Binder substitutions against a bacterial HTH cro/C1-type domain-containing protein

Target sequence: MLHTEKKSEKVAVCFQVPADKLEDIKRIVACLGGQETDSSTEDWRDSFPERHPGIVLRGLRTRDNLTQSLLAKRTGMLQSHISEMEHGSRPIGKTIAKKFAQVFNTDYKIFL

Starting binder, a 65-residue minibinder: QSLSDLKTEEDLEKYLKKEIKKFKSKGKKLTLKKFIIIFTGIVYALFPDNYEKYEKILIKVYLNQ

The site is largely helical. The binder's second helix runs across target Phe48, Ile55, Arg58, Thr62, Arg63 and Ile110, while its third rests on target Trp44 and Phe48. All structures and outcomes here are computed, so experiments might tell a different story.

Substitutions always refer to the binder. Each trial is compared with the current lead, initially the starting binder.

1. Binder Lys56 grazes target Trp44. Which way does K56R shift predicted affinity? Neither way; it stays about level. The arginine brushes target Gln16 instead, probably trading one marginal contact for another at the same charge. The current lead stays.

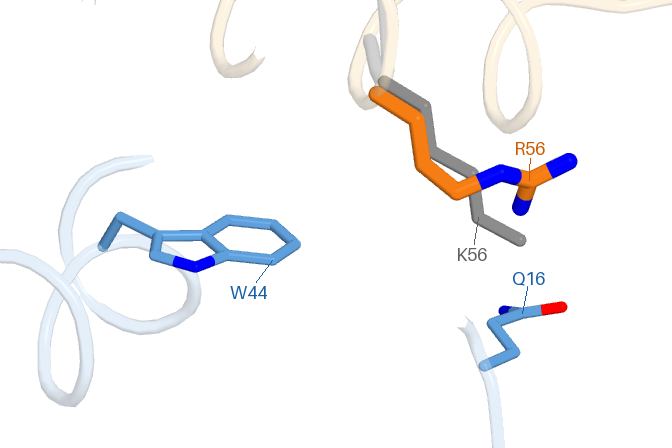
K56R near target Gln16 and Trp44, with the old side chain gray, the new one orange and target residues blue. Only one of the repeated predictions is pictured each time, with dashes for its possible hydrogen bonds; the text follows the consensus of the predictions, so the two can differ.

2. Binder Glu19, Lys28 and Ile42 lightly touch target Arg63, Asn65 and Leu60, respectively, and Leu63 has no steady partner. Do E19R, K28D, I42Q and L63I together do anything to modelled binding? Yes, they weaken it greatly and are dropped. The new Arg19 puts positive charge beside target Arg63, which loses its hydrogen bond from binder Tyr15. Repulsion is a plausible cause, as is the polar Gln42 beside target Val56 and Leu60.

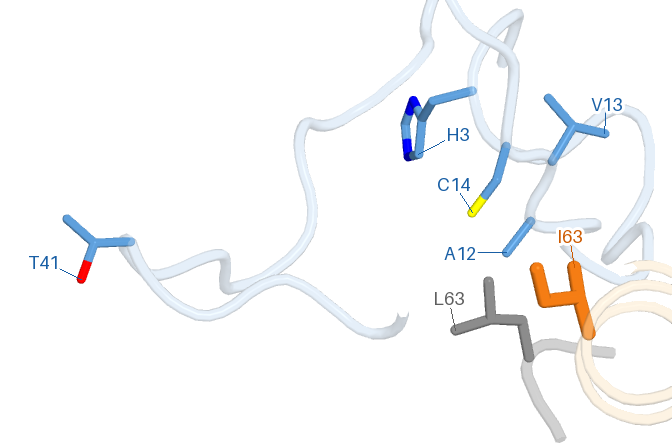
L63I with target His3, Ala12, Val13, Cys14 and Thr41.

3. Binder Ser4, in a loop, makes no lasting target contact. The claim is that S4L gives a better binder; do you agree? The prediction disagrees: the two are about equal. Leucine lies against target Asp107, but a charged partner probably offers a hydrocarbon side chain little. Serine stays.

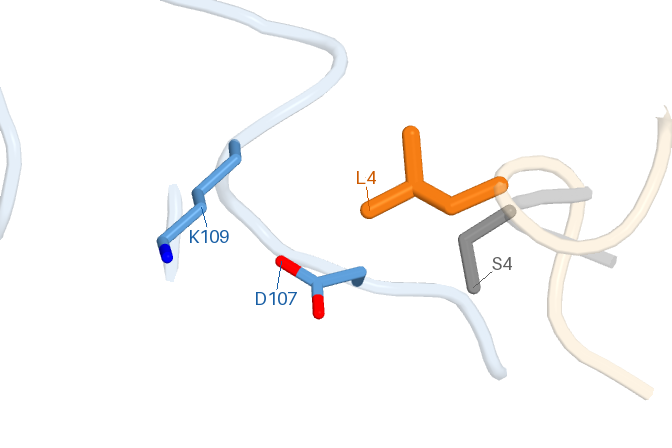
S4L with target Asp107 and Lys109, the old binder laid onto the new pose.

4. On the second helix, Ile36 meets target Ser47 and Phe48, Ile38 meets target Thr62 and Arg63, Thr40 meets target Phe48 and Pro49, and Ala45 meets target Ile110. True or false: I36Q, I38E, T40Y and A45Y together would outperform the current lead? False; the variant is predicted to do far worse and is discarded. It cannot be placed reliably on the target, so its contacts are unknown. Making two isoleucines polar while enlarging two small residues may spoil the helix's fit.

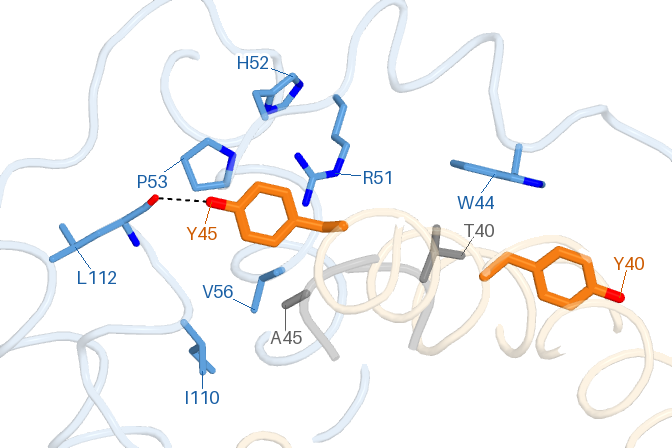
A45Y and T40Y with target residues including Trp44, Pro53, Val56 and Ile110.

5. Binder Ala45 sits against target Ile110 and Lys56 skims target Trp44, while Leu63 and Asn64 lack steady partners. Is binding better after A45L, K56R, L63R and N64Y? No, it is computed to be much worse, and the set is dropped. Leu45 still meets target Ile110, and both arginines graze target Trp44. These contacts do not explain the loss, though leucine could be too bulky at 45.

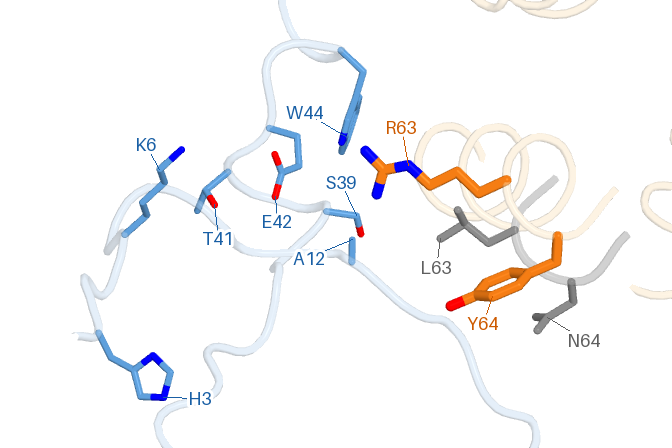
L63R and N64Y with target residues including Ser39, Thr41, Glu42 and Trp44.

6. Binder Leu3 brushes target Leu60, Thr106 and Ile110, Ile37 rests on target Arg58 and Thr62, and Leu63 has no settled contact. Do L3I, I37T and L63R make a poorer binder? No, a better one by prediction, and it becomes the current lead. Ile3 settles onto target Leu60 and Ile110, Thr37 keeps target Arg58, and Arg63 just reaches target Ser39 and Trp44. Closer hydrophobic packing at 3 may help, but the three effects cannot be separated.

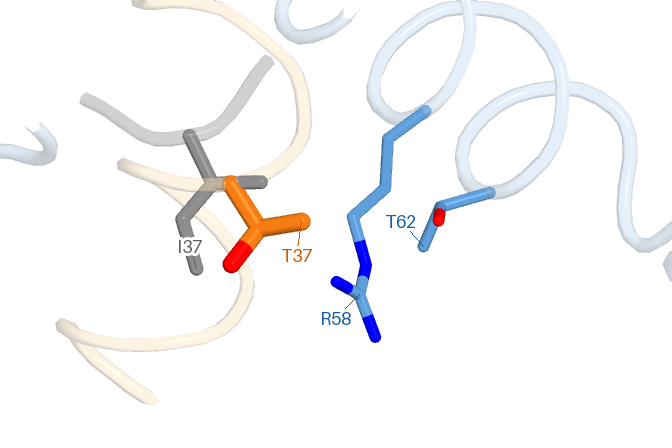
I37T with target Arg58 and Thr62.

7. Binder Thr37 lies against target Arg58. In which direction does T37S move affinity? Downward, the prediction says, so threonine stays. Serine only skims target Arg58 and Gly59, and binder Lys34 leaves target Thr62. Threonine's extra methyl group probably supplies packing that serine cannot.

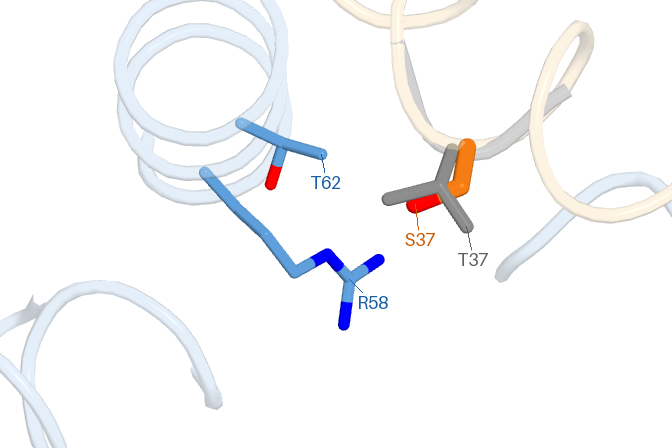
T37S with target Arg58 and Thr62.

8. Binder Ile38 nestles against target Thr62 and Arg63. Does I38R affect binding at all? Yes, it sharply weakens computed binding and is rejected. The arginine hydrogen-bonds to the backbone of target Thr62 but gives up packing on target Arg63, which also loses its hydrogen bond from binder Tyr15. A long, positive side chain seems a poor replacement for compact hydrocarbon beside a target arginine.

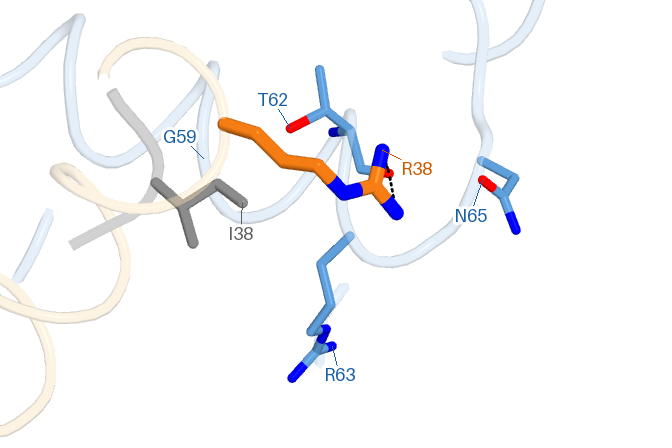
I38R with target Gly59, Thr62, Arg63 and Asn65.

9. Binder Lys28 and Leu46 graze target Asn65 and Ile110, respectively. Ile38 contacts target Thr62 and Arg63, and Lys56 lies on target Trp44, near the like charge of target Arg45. Would you agree that K28R, I38L, L46H and K56Y improve the binder? The prediction says it binds worse, so none is kept. Leu38 retains its partners and Tyr56 covers target Gln16 and Trp44, but binder Ile3 slips off target Ile110. The more polar His46 may disturb that hydrophobic patch.

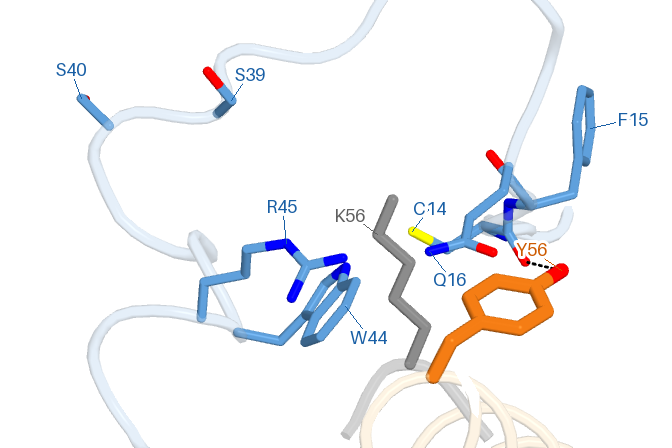
K56Y with target residues including Gln16, Trp44 and Arg45.

10. Binder Glu19 skims target Arg63, Thr40 contacts target Phe48, Pro49 and Ile55, Gly41 grazes target Ile55 and Val56, and Ala45 meets target Ile110. True or false: E19Y, T40V, G41S and A45M together would beat the current lead? False; the variant falls far short in the model and is set aside. Ser41 presses on target Ile55 and Val56, and Met45 on target Ile110. Meanwhile binder Ile3 loses its packing and Tyr15 its hydrogen bond, suggesting that added bulk pushes the partners out of register.

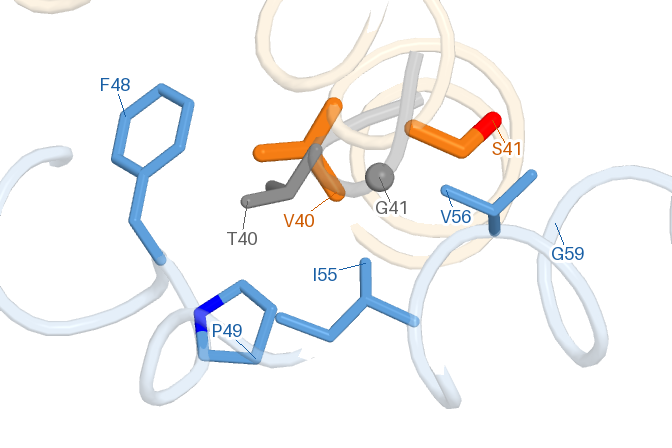
T40V and G41S with target Phe48, Pro49, Ile55, Val56 and Gly59.

11. Binder Lys28 brushes target Asn65, Thr37 meets target Arg58, Tyr44 covers target Arg51 and Ile55, and Leu58 rests on target Phe48. Do K28H, T37Q, Y44Q and L58Y leave binding better? No, predicted binding is far worse, and the current lead stands. Tyr58 keeps target Phe48, but Gln44 loses target Ile55 and Gln37 makes only glancing contacts. The flexible, polar glutamines probably pack less well than the residues they replace.

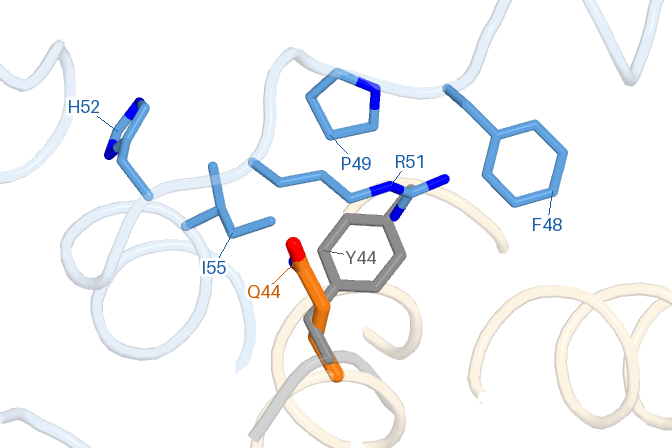
Y44Q with target Phe48, Pro49, Arg51, His52 and Ile55.

12. Binder Ile36 lies on target Ser47 and Phe48, Pro48 grazes target Arg51, and Arg63 skims target Ser39 and Trp44. Is the variant with I36V, P48G and R63K a poorer binder? Yes, it is expected to be, and it is dropped. Val36 adds contact with target Trp44 and Lys63 forms a salt bridge with target Asp38, while Gly48 has no steady partner. The contacts give no clear explanation; glycine may loosen a loop that proline stiffens.

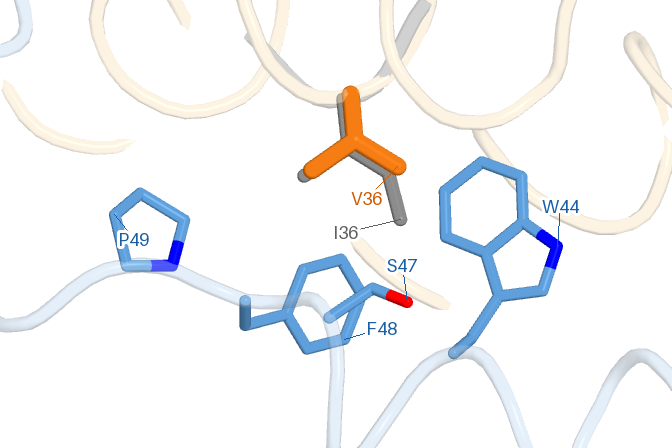
I36V with target Trp44, Ser47, Phe48 and Pro49.

13. Binder Lys28, Leu32 and Leu46 lightly touch target Asn65, Trp44 and Ile110, respectively, and Ile36 contacts target Ser47 and Phe48. Which way do K28A, L32F, I36A and L46I shift affinity? Predicted affinity drops, so none carries forward. Phe32 spreads over target Trp44, Ser47 and Phe48, and Ala36 keeps its partners, but Ala28 and Ile46 lose touch with the target. The new ring may not make up for the smaller side chain at 36.

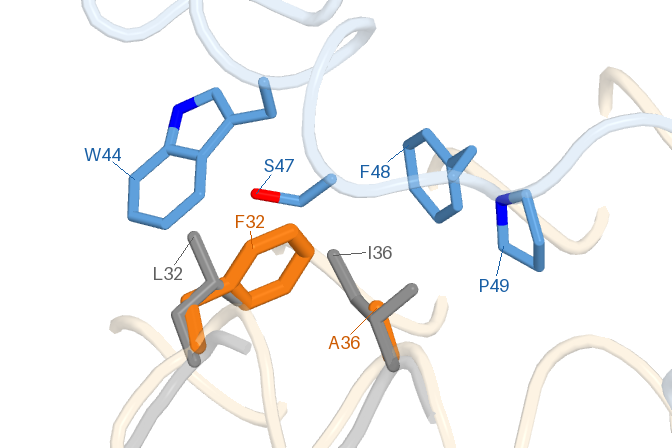
I36A and L32F with target Trp44, Ser47, Phe48 and Pro49.

14. Binder Ile59, on the third helix, contacts target Trp44 and Phe48. Does I59V do anything to binding? Yes, it weakens modelled binding, and isoleucine stays. Valine keeps target Trp44 but loses Phe48. One carbon shorter, it apparently cannot span both rings.

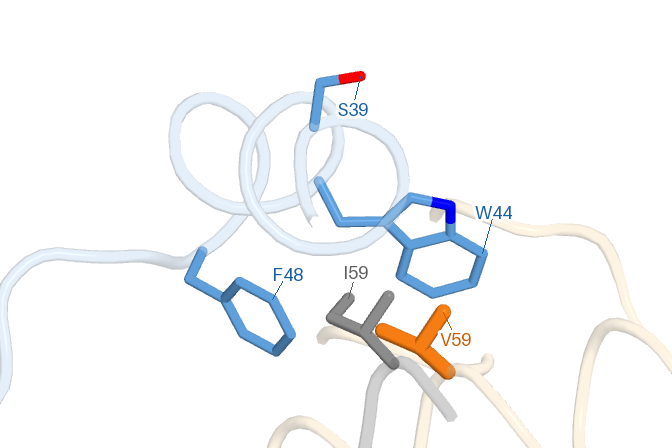
I59V with target Ser39, Trp44 and Phe48.

15. Binder Tyr51, also on the third helix, leans on target Arg51. The claim is that Y51M binds better; do you agree? The prediction agrees, and this variant becomes the current lead. Methionine keeps the same partner. Elsewhere, binder Leu32, Ile36 and Ile42 gain packing while Lys56 and Leu58 lose some. The flexible side chain may let the binder settle differently, though the contacts show no clear cause.

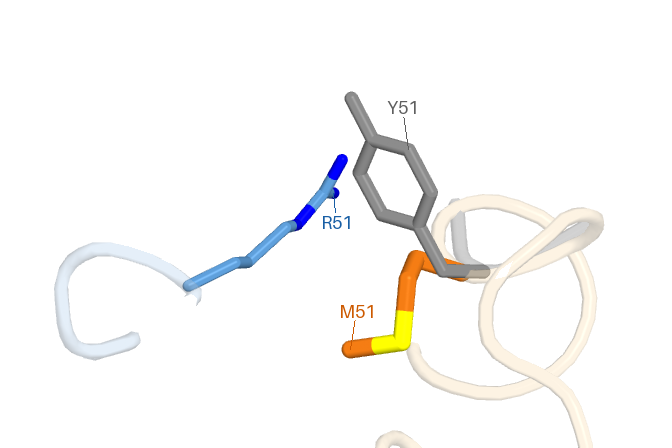
Y51M with target Arg51.

16. Binder Thr40 rests on target Phe48 and Pro49, and Ala45 on target Val56 and Ile110, while Lys22 and Lys56 lack steady partners. True or false: K22R, T40S, A45G and K56R together would outperform the current lead? True, as computed, and all four carry forward. Ser40 keeps target Phe48, Gly45 only grazes its neighbors, Arg22 brushes target Arg63, and binder Arg63 gains a hydrogen bond to target Thr41. Smaller residues may seat the second helix more comfortably, although no single substitution can take the credit.

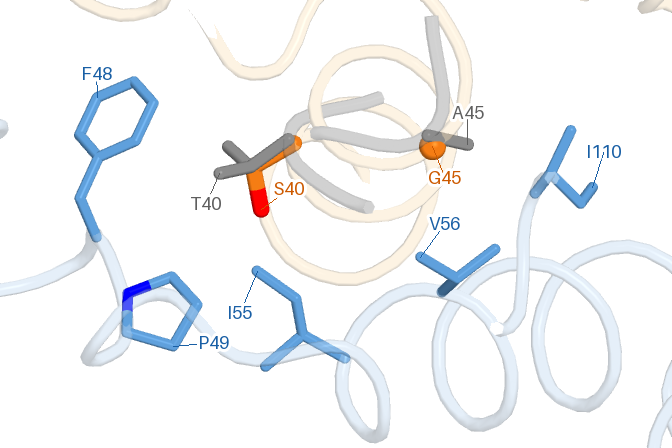
T40S and A45G with target Phe48, Pro49, Ile55, Val56 and Ile110.

17. Binder Phe23, on the first helix, lies against target Arg63. Is binding better after F23A? No, it is predicted to be about the same, and phenylalanine stays. Alanine loses the contact, while binder Lys34 gains a hydrogen bond to target Asn65. Either the ring contributes little or gains elsewhere offset its removal.

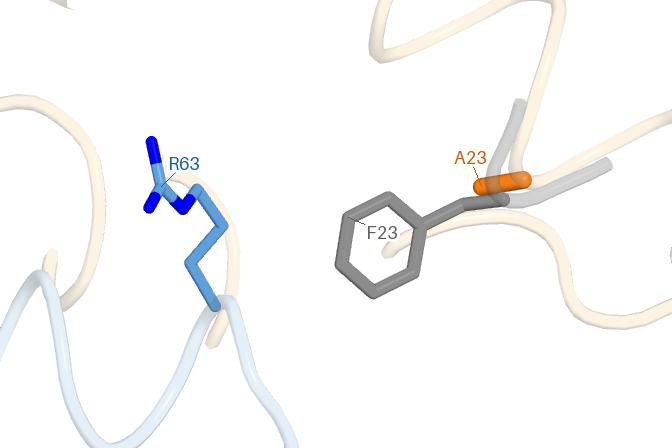
F23A with target Arg63.

18. Binder Lys28 skims target Asn65, Leu32 has no lasting partner, and Tyr44 spans target Arg51, His52, Pro53, Ile55 and Val56. Do K28I, L32G and Y44I make a poorer binder? Yes, a much poorer one in the model, and they are dropped. Ile44 loses target His52 and Pro53, probably because it lacks the ring's reach. Gly32 may also destabilize the second helix.

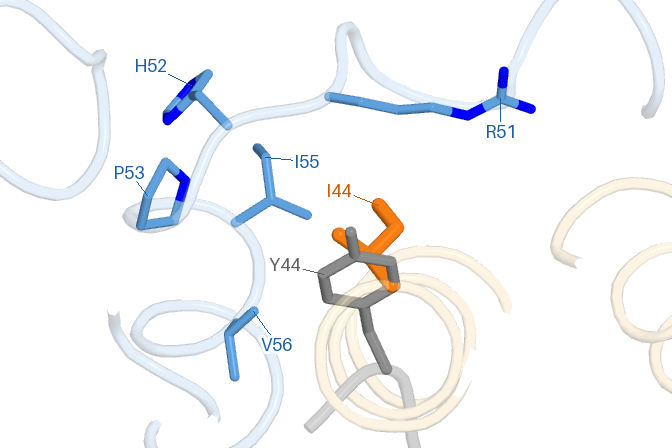
Y44I with target Arg51, His52, Pro53, Ile55 and Val56.

The best design overall comes from trial 16 and carries L3I, K22R, I37T, T40S, A45G, Y51M, K56R and L63R. It is predicted to bind far better than the starting binder, with a confidently modelled interface.

Final sequence: QSISDLKTEEDLEKYLKKEIKRFKSKGKKLTLKKFITIFSGIVYGLFPDNMEKYERILIKVYRNQ

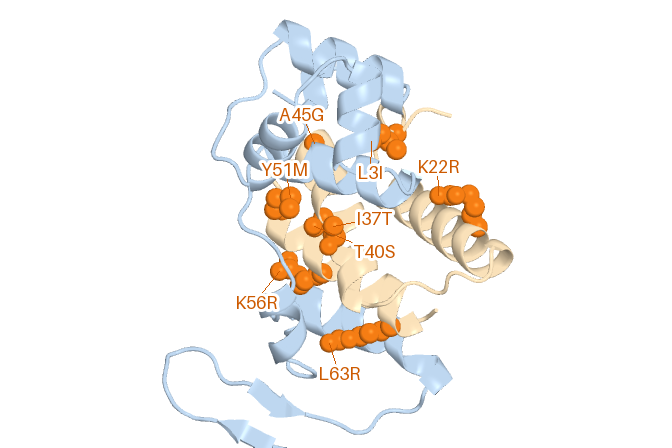
The final complex, with the target pale blue, the binder pale orange and side chains that differ from the start as orange spheres.

The predictions favor close packing along the binder's second and third helices. Single substitutions give the clearest guidance: isoleucine over arginine at 38, against target Thr62 and Arg63; isoleucine over valine at 59, across target Trp44 and Phe48; threonine over serine at 37, against target Arg58; and methionine over tyrosine at 51, beside target Arg51.

Combined substitutions suggest, less firmly, a broad aromatic ring at binder position 44, covering the target from Arg51 to Val56, and small residues at 40, 41 and 45. They also favor isoleucine at 3 near target Leu60 and at 36 on target Phe48. Among polar contacts, the final model has binder Tyr15 hydrogen-bonded to target Arg63, binder Glu55 paired with target Arg51, and binder Arg63 hydrogen-bonded to target Ser40 and Thr41.

The predictions argue against positive charge at binder positions 19 and 38, against shortening 37 or 59, and against replacing the ring at 44 or adding bulk at 45.